# An antibody Fv against a PepSY domain-containing protein

Our target is a PepSY domain-containing protein from Nitrococcus mobilis: MFAVMRNRFTGLALLLLGSLTHAEELDQDDARRLLEAGAIRPLSVILQTAQATRPGRVLEVELERESGQVIYEVEVIDRRGRIWELHIDAATGRLLRTEREK

We start from this Fv, with its heavy chain (HC) and light chain (LC) each numbered sequentially: VH: EVQLVESGGDLVKPGGSLKLSCAASGFSFSLYWMSWVRQTPDKRLEWVATIGPTGGVTYYPDTVKGRFTISRDNAKNTLYLQMSSLKSEDTAMYYCTRIFDEDGFLAPAWDYWGQGTSVTVSS VL: NIMMTQSPSSLAVSAGEKVTMNCKSSQSYDDDDDDDDYVAWYQQKPGQSPKLLIYWNDERYSGVPDRFTGSGSGTDFTLTISSVQTEDLAVYYCHQGGVPSPHTFGGGTKLEIK

Every structure and binding outcome here comes from computer prediction, and none is measured.

## The light-chain loops and the heavy-chain core

We begin in CDR-L1 with LC Asp31 to Glu, which ranks about level with the starting design. The aspartate only grazes target Arg54 and Trp84, and the glutamate grazes Arg54 alone. Extending the same charge by one carbon seems to offer little, and the start remains the running best.

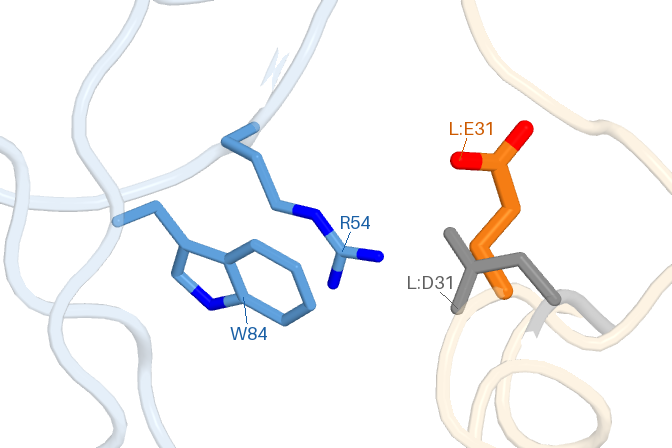
LC Asp31 to Glu, with the old side chain gray, the new one orange, and target Arg54 and Trp84 blue. Each close-up shows one of several predicted models, with close polar atoms joined by dashes; the text counts only contacts that most of the models share.

Over in CDR-H2, HC Gly52 to Asn scores far below the running best. The glycine lies at the edge of contact with target Gln48, and with asparagine the complex cannot be placed reliably. Perhaps there is no room for this side chain, or the loop needs glycine's backbone freedom.

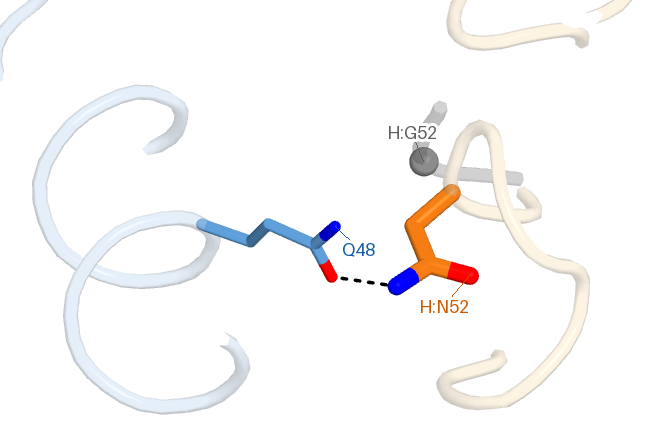
HC Gly52 to Asn, shown with target Gln48.

Now take HC Leu106 to Ala, in CDR-H3, which is predicted to destabilize the complex severely. Leucine rests against target Gln51 and Pro55, while the alanine variant has no dependable structure to inspect. A lone methyl group probably cannot cover the surface that leucine does.

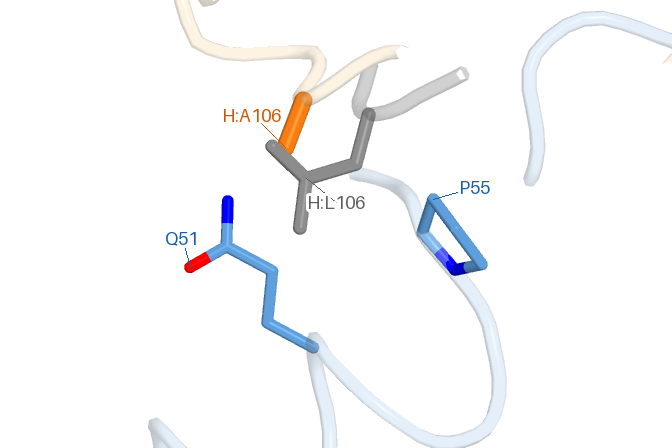
HC Leu106 to Ala, with target Gln51 and Pro55.

In CDR-L2, LC Trp56 to Gln underperforms in silico. Tryptophan lies against target Arg79. Glutamine keeps that contact and adds a hydrogen bond, and HC Glu102 gains a salt bridge to the same arginine, although LC Asp33 leaves target Arg100. Why aren't the new bonds enough? A broad aromatic face may suit arginine better than polar partners that must compete with water.

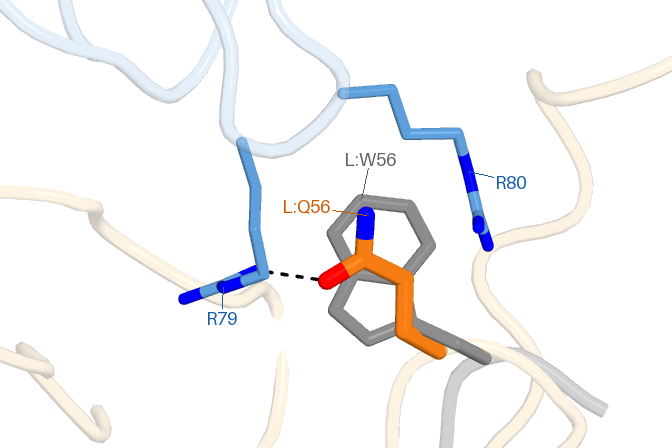
LC Trp56 to Gln, beside target Arg79 and Arg80.

Our next step, LC Pro100 to Val in CDR-L3, leaves the ranking essentially unchanged. Proline skims target Ala52 and Thr53, and valine settles against both. Meanwhile, HC Trp33 loses its hydrogen bond to target Gln51, HC Tyr59 leaves target Ala52, and LC Asp33 leaves target Arg100. Gains and losses plausibly cancel, and valine is not kept.

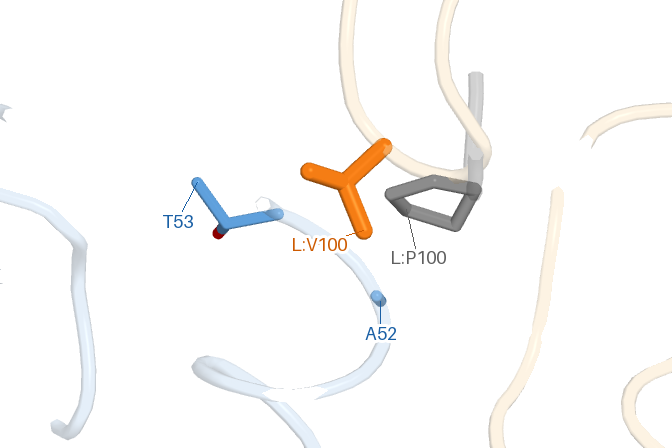
LC Pro100 to Val, with target Ala52 and Thr53.

## The heavy-chain loops along the target's helix and adjoining loop

Back in CDR-H3, HC Gly104 to Pro ranks far worse than the running best. Glycine makes only glancing contact with target Gln51 and Gly56, and the proline variant yields no trustworthy pose. Proline restricts the backbone and removes its amide hydrogen, so the loop may lose a shape that glycine allows.

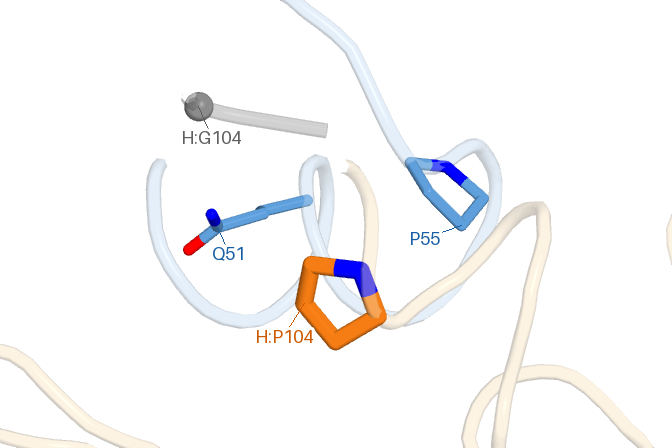
HC Gly104 to Pro, laid onto the earlier design's pose, with target Gln51 and Pro55.

HC Trp33 to Ile, in CDR-H1, is expected to reduce affinity sharply. Tryptophan spreads over target Gln48 and Ala52 on the helix and hydrogen bonds to target Gln51. With isoleucine, the arrangement of the complex is uncertain. The likely trouble is that isoleucine supplies neither the broad ring nor its hydrogen bond donor.

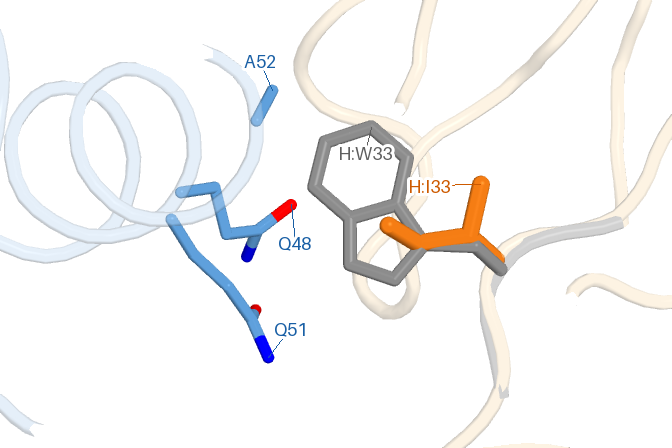
HC Trp33 to Ile, overlaid on the earlier design's pose, with target Gln48, Gln51 and Ala52.

With HC Phe105 to Tyr in CDR-H3, the design scores about the same. Phenylalanine lies across target Gly56, Arg57, Asp78 and Arg79, and tyrosine keeps all of these except Asp78. The added hydroxyl finds no hydrogen bond on the target and seems merely tolerated, so the running best stays.

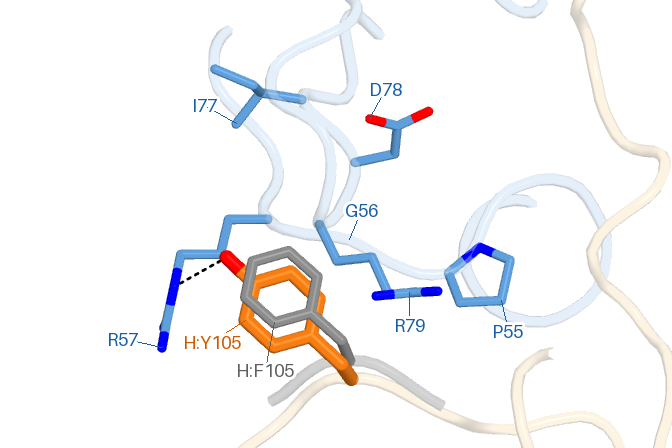
HC Phe105 to Tyr, with target residues including Gly56, Arg57, Asp78 and Arg79.

One residue back, HC Gly104 to Phe underperforms badly in silico. Glycine's light touch on target Gln51 and Gly56 gives way to a complex too uncertain to interpret. Since both a rigid and a bulky replacement do poorly, we can infer that glycine's small size or flexibility matters here.

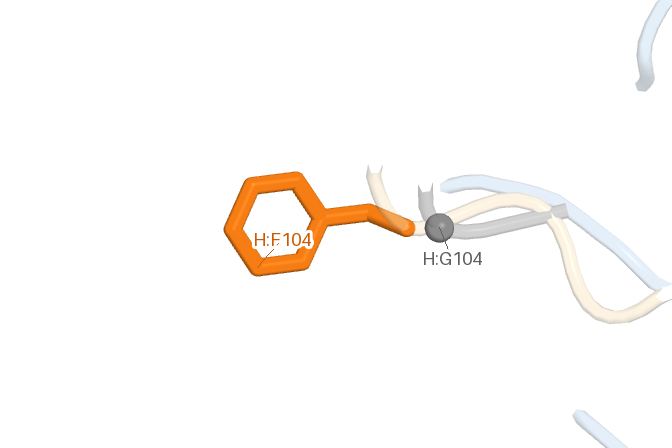
HC Gly104 to Phe, with no target residue near enough to be drawn.

In CDR-H2, HC Thr54 to Ser is predicted to leave affinity much as it is. Both side chains hydrogen bond to target Gln48, which suggests that the hydroxyl does the work and threonine's methyl is dispensable. We continue with threonine.

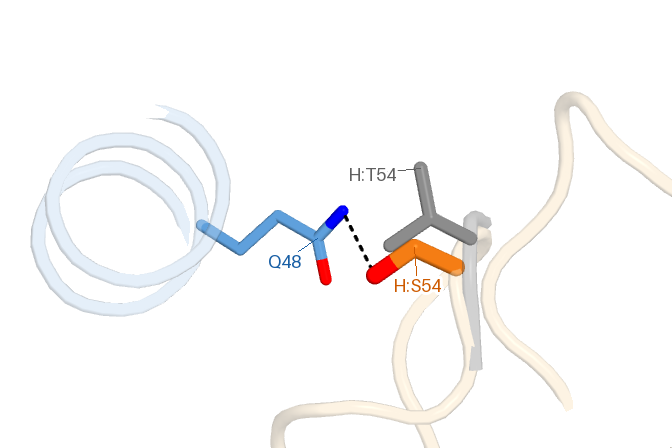
HC Thr54 to Ser, beside target Gln48.

## CDR-H3 around target Pro55 and Gly56

Now consider HC Phe105 to Ile, which outperforms the starting design in silico and becomes the running best. Isoleucine keeps the ring's contacts with target Gly56 and Arg57, gives up target Asp78 and Arg79, and reaches target Pro55. The backbone of HC Gly104 also gains a hydrogen bond to target Gln51, while LC Asp33 leaves target Arg100 and LC Asp35 loses its salt bridge to target Arg82. A compact, branched hydrocarbon may let CDR-H3 sit more snugly against the target's loop.

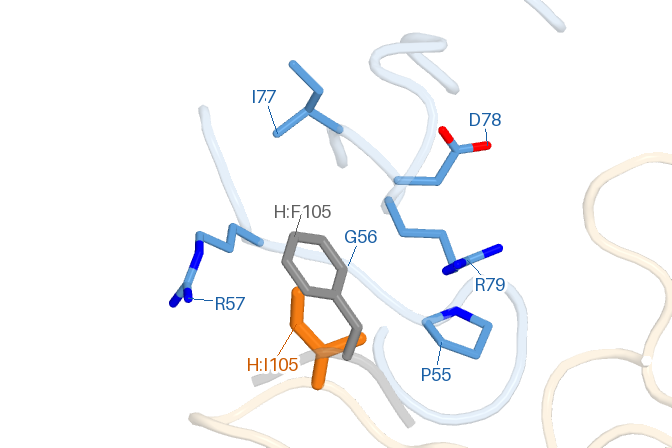
HC Phe105 to Ile, with target residues including Pro55, Gly56, Arg57, Asp78 and Arg79.

From there, HC Ile105 to Asp is predicted to destabilize the complex greatly. Where isoleucine covers target Pro55, Gly56 and Arg57, aspartate hardly reaches Gly56 and forms no salt bridge with the arginine. Given that phenylalanine and tyrosine also serve, this position appears to need a substantial nonpolar surface.

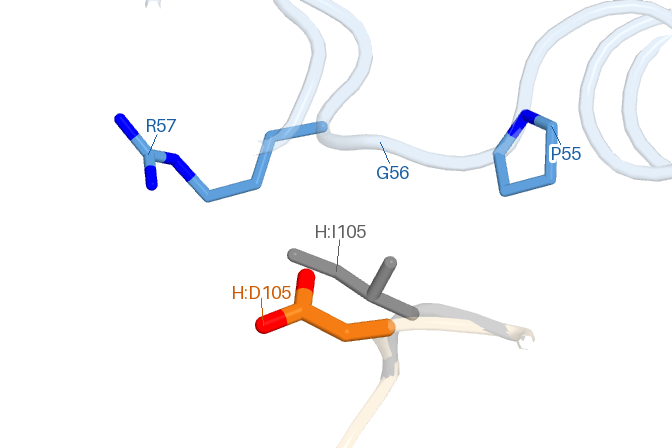
HC Ile105 to Asp, with target Pro55, Gly56 and Arg57.

Next door, HC Leu106 to Gln ranks worse. In the running best, leucine presses on target Gln51, whereas glutamine only brushes target Gln51 and Pro55. The hydrogen bonds from HC Trp33 and HC Gly104 to target Gln51 disappear, as does the packing of LC Pro100 against target Ala52. Together with the alanine result, this suggests that leucine's size and hydrophobicity both help seat the neighboring residues.

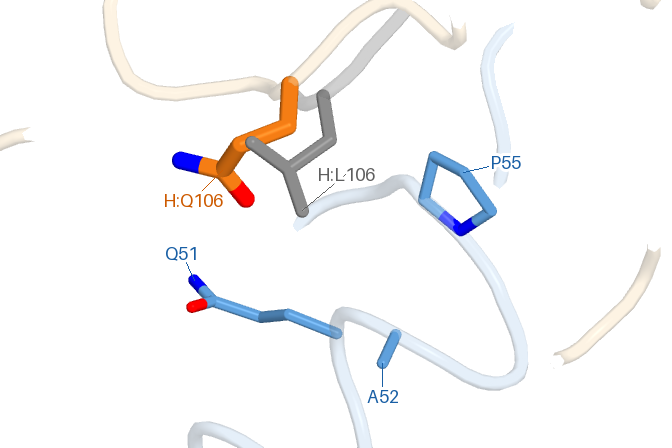
HC Leu106 to Gln, with target Gln51, Ala52 and Pro55.

## CDR-L3 and CDR-H2 on the target's helix

The replacement LC Pro100 to Ser is expected to enhance affinity, and it joins HC Ile105 in the running best. Proline simply rests on target Ala52. Serine keeps that contact and hydrogen bonds to the alanine's backbone through both its own backbone and its side chain. These bonds apparently outweigh the loss of those from HC Trp33 and HC Gly104 to target Gln51. Valine also frees a backbone amide yet brings no gain in the starting design, so serine's small size and hydroxyl may be what count.

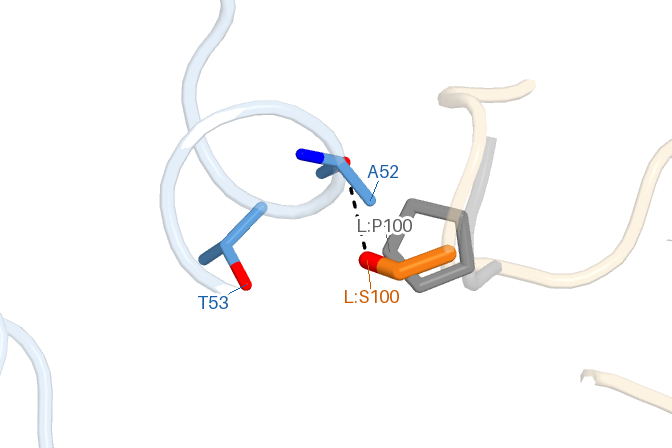
LC Pro100 to Ser, beside target Ala52 and Thr53.

In CDR-H2, HC Val57 to Thr scores far below the running best. Valine leans on target Val45, while threonine trades that contact for a hydrogen bond to target Gln48. Elsewhere, LC Asp32 loses a salt bridge to target Arg100. The side chains have nearly the same shape, so the cost probably comes from putting a hydroxyl where a nonpolar contact is favored.

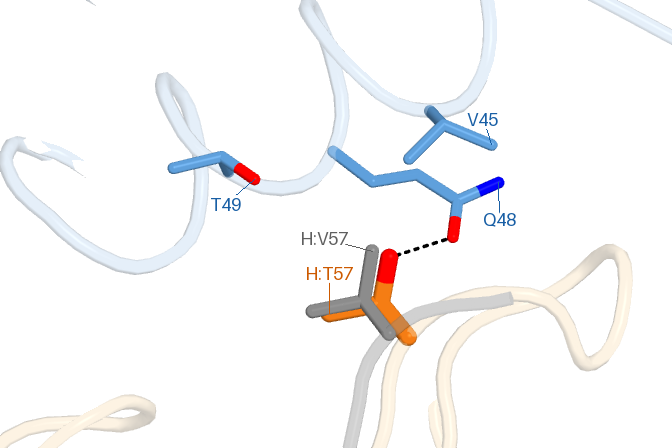
HC Val57 to Thr, with target Val45, Gln48 and Thr49.

## The whole interface

The overall best design carries HC Phe105 to Ile and LC Pro100 to Ser. It ranks far better than the start, and its interface is predicted with confidence.

Here is its sequence: VH: EVQLVESGGDLVKPGGSLKLSCAASGFSFSLYWMSWVRQTPDKRLEWVATIGPTGGVTYYPDTVKGRFTISRDNAKNTLYLQMSSLKSEDTAMYYCTRIFDEDGILAPAWDYWGQGTSVTVSS VL: NIMMTQSPSSLAVSAGEKVTMNCKSSQSYDDDDDDDDYVAWYQQKPGQSPKLLIYWNDERYSGVPDRFTGSGSGTDFTLTISSVQTEDLAVYYCHQGGVSSPHTFGGGTKLEIK

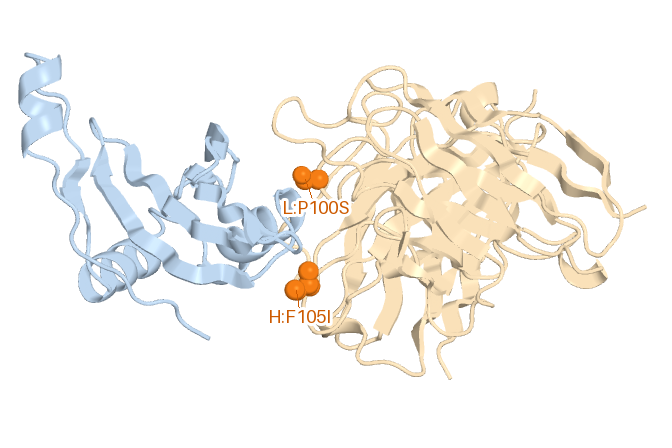
The whole final complex, with the target pale blue, the binder pale orange, and HC Ile105 and LC Ser100 as orange spheres.

So what does this target want? Along its helix, the predictions favor a broad aromatic at HC Trp33 over target Gln48 and Ala52, and a nonpolar HC Val57 against target Val45. HC Pro53, HC Tyr59 and LC Val99 add packing, though none is varied here. Either threonine or serine at HC position 54 can bond to target Gln48, and serine is preferred at LC position 100, facing the backbone of target Ala52.

Around target Pro55, the predictions favor hydrophobic HC Ile105 and HC Leu106, with the aromatic LC Trp56 also covering target Arg79. Acidic CDR-L1 residues meet target Arg54, Arg80, Arg82 and Arg100, and LC Glu59 meets target Arg79. That charge match looks useful, but the CDR-L1 pairings shift between models and no step removes one of those charges.

The predictions argue against replacing HC Gly52 or HC Gly104, shrinking HC Trp33 or HC Leu106, and making the nonpolar contacts polar or charged, even when a new hydrogen bond results. They favor adding hydrogen bonds where the surrounding hydrophobic side chains stay in place.